The target is a type II toxin-antitoxin system MqsR family toxin from Xanthomonadaceae.

Target sequence: MEHAGPLYALAEVRQIIATGKVTFSMDAEADYQELGLSKEEAIECINVLLPSEYRRSLSYEKQQPFDDYVTNPQKVPSEPRPVQLYIKFRIPSPRSVYYLYVTSFHKSNSL

Starting minibinder sequence: QFDRPFTNREQDRIDRLADRYLRSQGIDPRDVVSMSVKAADDGDEGTLTVTARVRLDGVIRTFTFTVYLYRQ

Co-folded model of the target and the binder:
Amino acid sequence: MEHAGPLYALAEVRQIIATGKVTFSMDAEADYQELGLSKEEAIECINVLLPSEYRRSLSYEKQQPFDDYVTNPQKVPSEPRPVQLYIKFRIPSPRSVYYLYVTSFHKSNSL
Amino acid sequence: QFDRPFTNREQDRIDRLADRYLRSQGIDPRDVVSMSVKAADDGDEGTLTVTARVRLDGVIRTFTFTVYLYRQ
Repeated sequence: MEHAGPLYALAEVRQIIATGKVTFSMDAEADYQELGLSKEEAIECINVLLPSEYRRSLSYEKQQPFDDYVTNPQKVPSEPRPVQLYIKFRIPSPRSVYYLYVTSFHKSNSL
Repeated sequence: QFDRPFTNREQDRIDRLADRYLRSQGIDPRDVVSMSVKAADDGDEGTLTVTARVRLDGVIRTFTFTVYLYRQ
């Protein structure tokens, strides 16, 4: 049986976060701003991800694959009640410069 | 068909279309362990081939299907 799990270990993701090398796409930046989060607060949402929140890995033609997550409900300024977040990212190659590239950061229900 | 990477909006729409198809086949999208997407060899612009690997009863099964990015 083939073993399935995230392509990017959360321990590695957290190490990259600690170096400050996190980039959000324009869409992901707009997403976390709409939720009322600062960049630092959005990064912390990623920093606290649990393995149980991993959903699946996605490979689109001509791009490195992504991992996506659906968080446990999170309190965010824009919402009166906690909401699940959909977060999608990759760690680009080559390995000479490691950074986290986040392309989605929105309410899970808005999918 | 596609000479460029999919945009973030296109990715999100592809994901939604794929999940909708899988649900129509009785597959819970939470059981999908991986998914790959490429342009279909013989389709119109926006015709995409999706290959989903799904865990069913402890066995990984592969489903290949078409989604249409520019149709509702």

Every structure and binding effect described here is a computed prediction, not a measurement.

## Candidate 1

Given asparagine in place of Asp15 and valine in place of Arg16, the binder is predicted to bind the target about as before. On the binder's helix, Asp15 forms a salt bridge with target Lys88 but lies near the like-charged Asp68. Asparagine gives up both attraction and repulsion, keeps a hydrogen bond to target Tyr60 and adds contacts with Tyr86 and Leu58. Valine loses the arginine's contact with target Leu111. Gains and losses may cancel, and the starting design remains the running best.

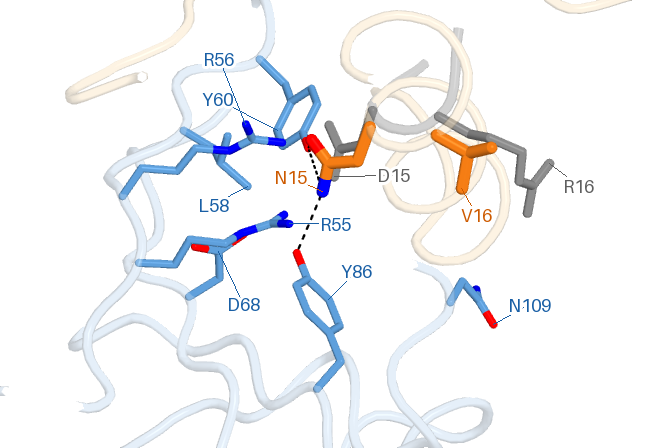
Asparagine and valine replace binder Asp15 and Arg16 (old side chains gray, new orange) near target Leu58, Tyr60 and Tyr86 (blue). In every panel, a dashed line is a polar contact in that particular model; the text follows the consensus of the predictions, so the two can differ.

## Candidate 2

The predicted effect of tryptophan in place of binder Asp15 and methionine in place of binder Arg55 is that binding gets much weaker. Tryptophan lies against target Leu58 and Tyr60 without the Lys88 salt bridge, and binder Pro29 loses its backbone hydrogen bond to target Arg56. Strand position 55 has little contact to lose. Since neutral asparagine is tolerated at 15, bulk is a plausible culprit, though the mutations are not tested separately.

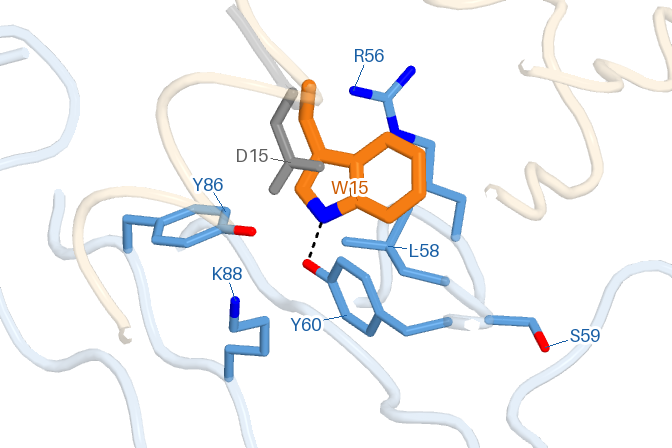
Tryptophan replaces binder Asp15 near target Leu58, Tyr60 and Lys88.

## Candidate 3

With valine in place of binder Met35 and phenylalanine in place of binder Tyr68, predicted binding stays about level. Position 35, on the first strand, pairs its backbone with target Ser57 and Ser59 and rests against Leu58. Valine, well suited to strands, preserves all of this. Position 68 has no lasting target contact either way.

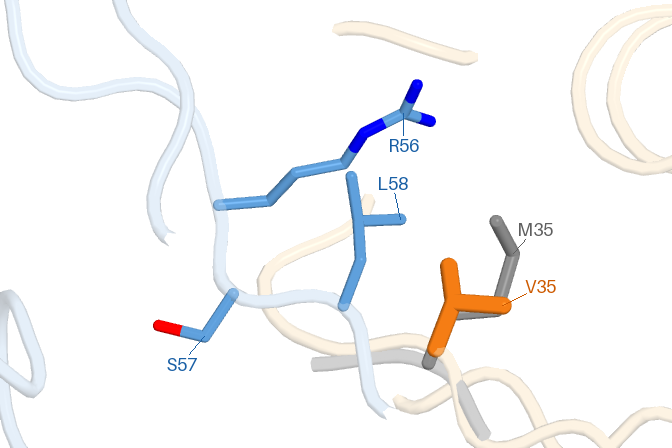
Valine replaces binder Met35 beside target Ser57 and Leu58.

## Candidate 4

With aspartate in place of Asn8, isoleucine in place of Gln11 and leucine in place of Ala39, this binder is expected to bind less tightly than the running best. Helix position 8 trades contacts with target Ser25, Asp27 and Thr103 for a hydrogen bond to Tyr101. Isoleucine still meets target Tyr60 and Phe66 but cannot make glutamine's hydrogen bonds to Gln63 and Lys88. Leucine retains the strand's backbone bond to target Glu61. Salt bridges from binder Asp12 to target Lys88 and binder Asp19 to target Arg56 also vanish, suggesting that the mutations together disturb a polar network.

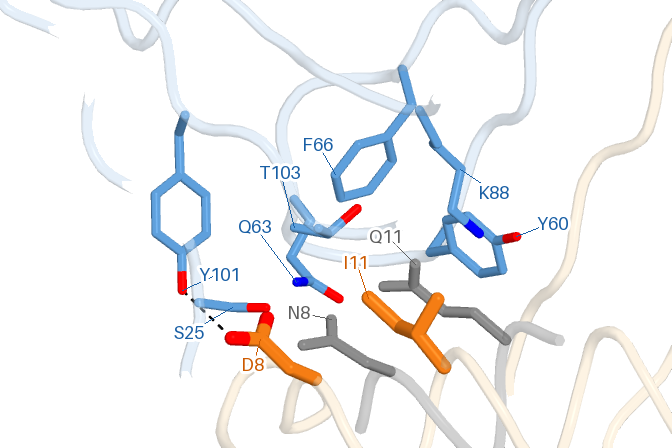
Isoleucine and aspartate replace binder Gln11 and Asn8 near target Tyr60, Lys88 and Tyr101.

## Candidate 5

Given leucine in place of Asn8, the binder is predicted to bind far less readily. Leucine still touches target Thr103, but loses the hydrogen bond to Ser25 and the contact with Asp27. Binder Val32 also leaves target Arg56. This polar patch seems to suit a small amide better than a hydrocarbon.

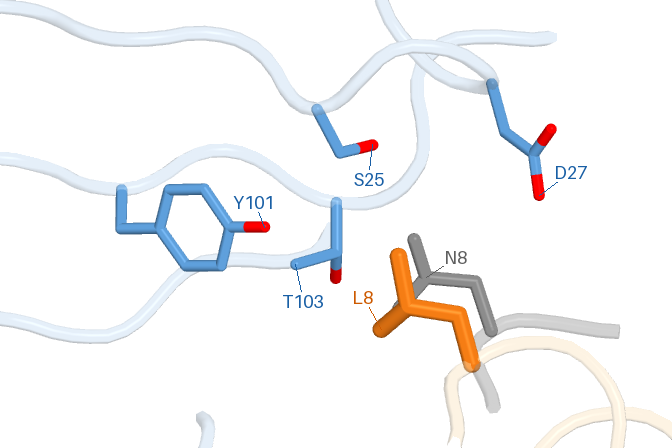
Leucine replaces binder Asn8 near target Ser25, Asp27 and Thr103.

## Candidate 6

The computed effect of threonine in place of binder Gln11 and glutamate in place of binder Asp12 is that binding gets stronger. Of glutamine's contacts, threonine keeps only target Tyr60. Glutamate exchanges the salt bridge with target Lys88 for a hydrogen bond to Ser104. Binder Phe6 gains a backbone hydrogen bond to target Gln63, while binder Asn8 loses its bond to target Ser25, which is apparently dispensable. Shortening one side chain and lengthening its neighbor may seat the helix better. Both mutations enter the running best.

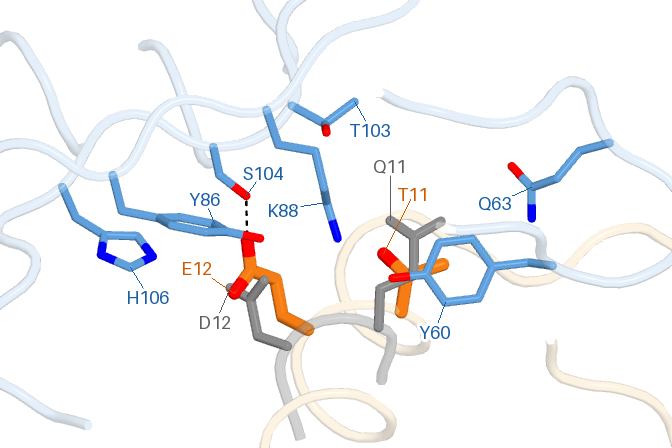
Threonine and glutamate replace binder Gln11 and Asp12 near target Tyr60, Lys88 and Ser104.

## Candidate 7

With glutamine in place of binder Arg4 and aspartate in place of binder Lys38, modelled binding stays about level. Loop position 4 loses only a glancing contact with target Lys62, while the strand aspartate puts a negative charge beside target Glu61. New interactions may offset that repulsion: binder Phe2 makes a backbone hydrogen bond to target Lys62, and binder Asp15 a salt bridge to target Arg56. Neither mutation is kept.

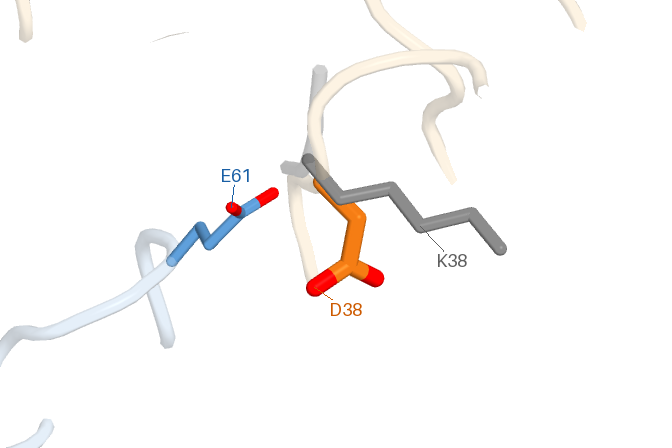
Aspartate replaces binder Lys38 beside target Glu61.

## Candidate 8

Following a change to leucine in place of Ile14, this binder is expected to bind less tightly than the running best. Isoleucine at this helix position has no stable target contact, whereas leucine reaches target Tyr60. The contacts do not explain the decline, and an added contact need not be a gain.

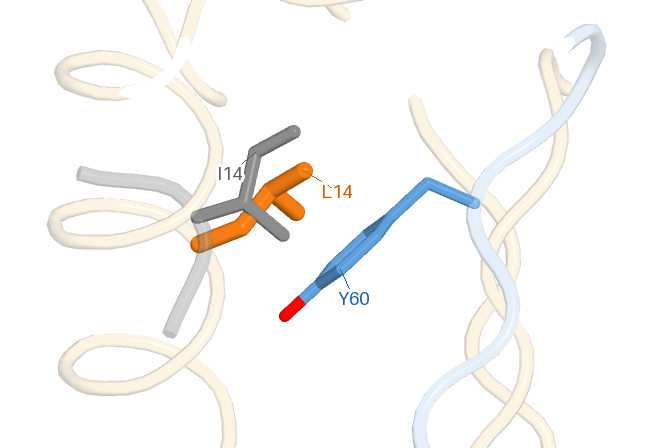
Leucine replaces binder Ile14 beside target Tyr60.

## Candidate 9

Carrying methionine in place of Arg23, the binder is predicted to bind much as before. This helix arginine only grazes target Leu111, and methionine makes no lasting contact, so there is probably little at stake. The running best is unchanged.

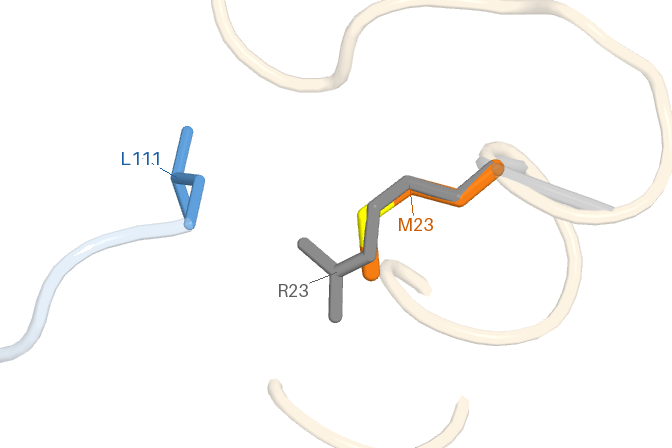
Methionine replaces binder Arg23 near target Leu111, with the old binder overlaid on the new pose.

## Candidate 10

The expected effect of lysine in place of binder Arg55 and tryptophan in place of binder Ile60 is that binding gets neither stronger nor weaker. Neither residue at 55 engages the target. On the third strand, tryptophan trades a faint contact with target Glu2 for packing against Ala4, and binder Asn8 regains its bond to target Ser25. Contact near the target's N-terminus seems to add little, and neither mutation is kept.

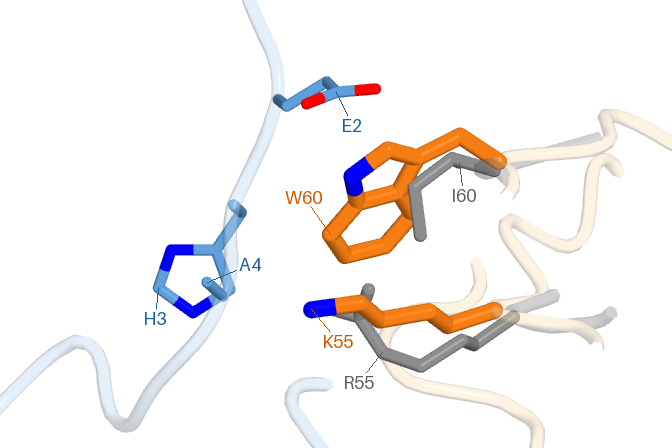
Tryptophan and lysine replace binder Ile60 and Arg55, shown with target Glu2 and Ala4 and the old binder overlaid on the new pose.

## Candidate 11

With alanine in place of Asp3, leucine in place of Phe6 and valine in place of Arg23 in the binder, predicted binding stays about level. Leucine reproduces the loop phenylalanine's packing against target Tyr60 and its backbone bond to Gln63, suggesting that a ring is unnecessary. Positions 3 and 23 at most brush the target. The running best stands.

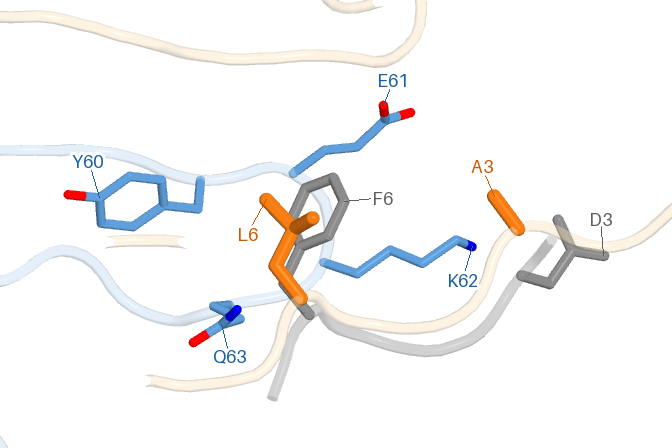
Leucine and alanine replace binder Phe6 and Asp3 near target Tyr60, Lys62 and Gln63.

## Candidate 12

After receiving histidine in place of Phe6, aspartate in place of Glu12 and leucine in place of Val37, this binder is expected to bind far less tightly than the running best. Histidine loses both the packing against target Tyr60 and the backbone bond to Gln63. Aspartate still bonds to target Ser104 and adds a Lys88 salt bridge, while leucine preserves the strand pairing with target Ser59 and Glu61. The more polar residue at 6 is the natural suspect, but its effect is not isolated.

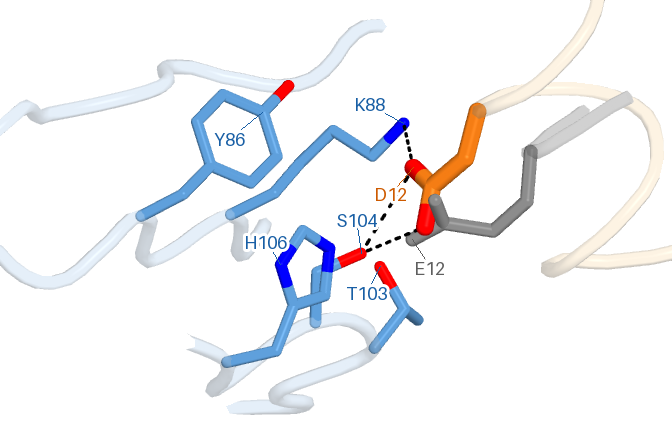
Aspartate replaces binder Glu12 near target Lys88 and Ser104.

## Candidate 13

Given glutamine in place of Met35, the binder is now predicted to bind more readily. Backbone pairing with target Ser57 and Ser59 and packing against Leu58 are unchanged. On the helix, binder Arg9 gains packing and a salt bridge with target Asp27. Local contacts do not explain the gain, which may reflect a small shift in pose. Gln35 joins the running best.

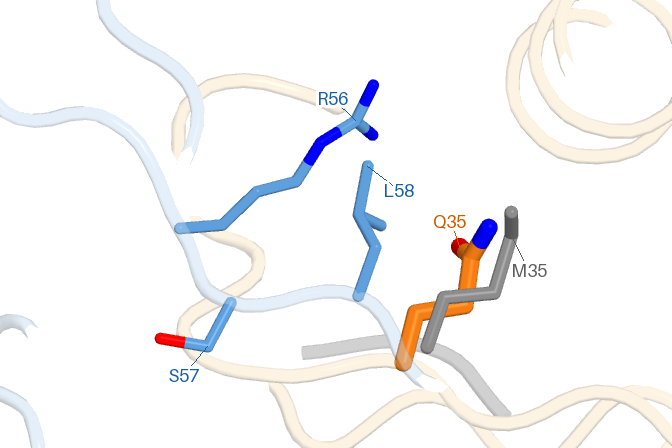
Glutamine replaces binder Met35 beside target Ser57 and Leu58.

## Candidate 14

The predicted effect of valine in place of binder Gln35 is that binding hardly changes. The strand contacts persist, although binder Arg9 no longer packs against target Asp27. Valine has now roughly matched both methionine and glutamine, in different backgrounds, which argues against a strict need for an amide. Glutamine stays.

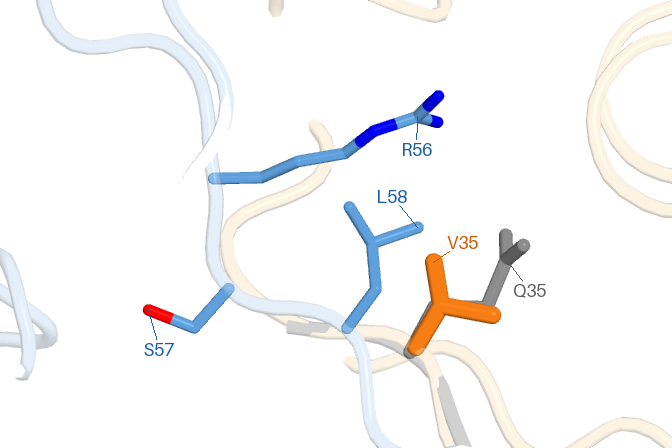
Valine replaces binder Gln35 beside target Ser57 and Leu58.

## Candidate 15

With tyrosine in place of each of binder Phe6, Asp19 and Val37, computed binding falls. Position 6 stops packing against target Tyr60, helix position 19 loses its salt bridges to target Arg55 and Arg56, and position 37 keeps its contacts. Binder Thr11 also loses a hydrogen bond to target Lys88 that is present in the running best. These losses may outweigh new contacts from binder Ile14, Asp15 and Gln35, though no single tyrosine can be blamed.

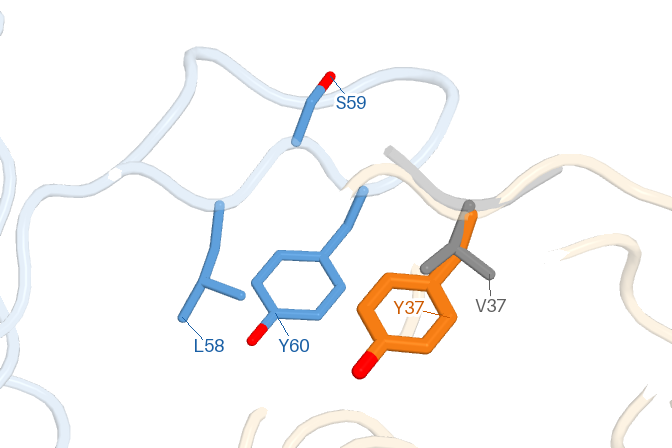
Tyrosine replaces binder Val37 beside target Leu58, Ser59 and Tyr60.

## Candidate 16

Following a change to phenylalanine in place of Glu12, this binder is expected to bind less tightly than the running best. Glutamate by now hydrogen-bonds to target Ser104 and His106, whereas the ring merely skims His106. Binder Thr11 loses its bond to target Lys88, although binder Asn8 gains one to target Tyr101. The site appears to favor a hydrogen-bond acceptor.

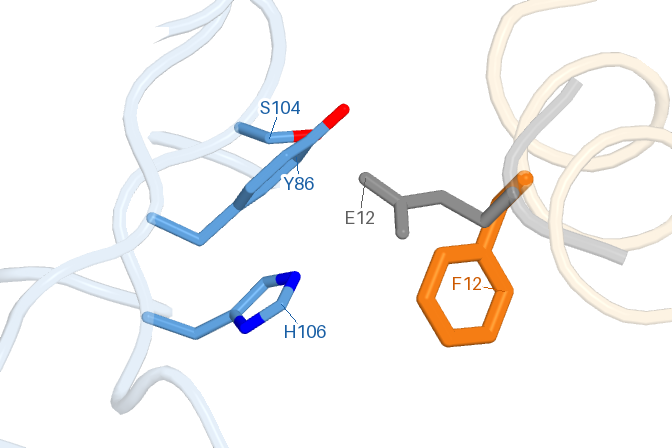
Phenylalanine replaces binder Glu12 near target Ser104 and His106.

## Candidate 17

Carrying leucine in place of Phe2, threonine in place of Ser34 and tyrosine in place of Arg53, the binder is predicted to bind more readily. Loop position 2 loses its backbone bond to target Lys62, threonine only brushes target Ser57, and position 53 has no persistent contact before or after. The contacts do not explain the gain, though threonine and tyrosine may stabilize the strands they occupy. All three mutations are kept.

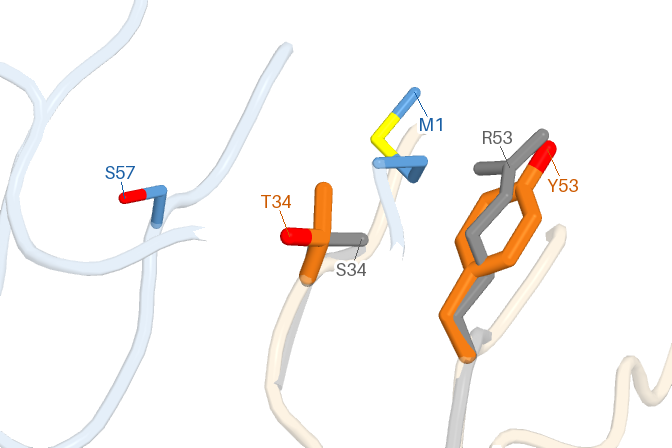
Threonine and tyrosine replace binder Ser34 and Arg53, shown with target Met1 and Ser57.

## What the target favors

Candidate 17, which also carries Thr11, Glu12 and Gln35, is the overall best and is predicted to bind far better than the starting design.

Final sequence: QLDRPFTNRETERIDRLADRYLRSQGIDPRDVVTQSVKAADDGDEGTLTVTAYVRLDGVIRTFTFTVYLYRQ

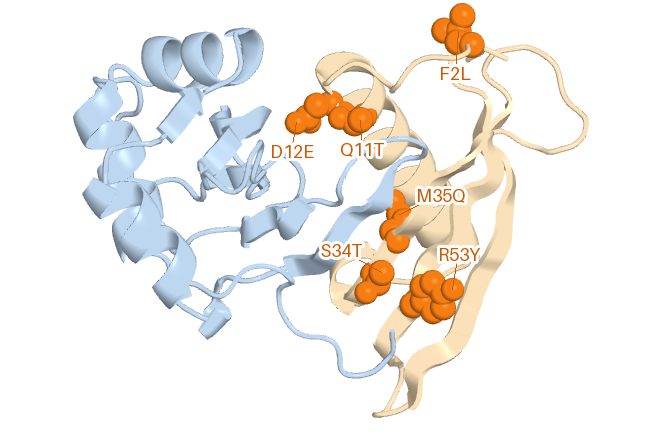
The final complex shows the target in pale blue and the binder in pale orange, with side chains that differ from the start as orange spheres.

The predictions favor a binder strand whose backbone, at positions 33, 35, 37 and 39, bonds with target Ser57, Ser59 and Glu61. Side chains there have some freedom, with glutamine or valine serving at 35. Around target Tyr60, they favor phenylalanine or leucine at binder position 6, alongside Thr11 and Val37.

On the binder's helix they favor a polar face: Asn8 against target Thr103, Arg9 paired with target Asp27, and Glu12, accompanied by Thr11, reaching target Ser104 and His106. Binder Asp15 and Asp19 complement the target's basic Arg55, Arg56 and Lys88, although asparagine appears tolerable at 15.

The clearest binder changes to avoid are leucine at 8 or 14 and phenylalanine at 12, each predicted to weaken binding alone. Tryptophan at 15, histidine or tyrosine at 6, larger residues at 37 and loss of the acid at 19 also warrant caution, though they are tested only alongside other mutations.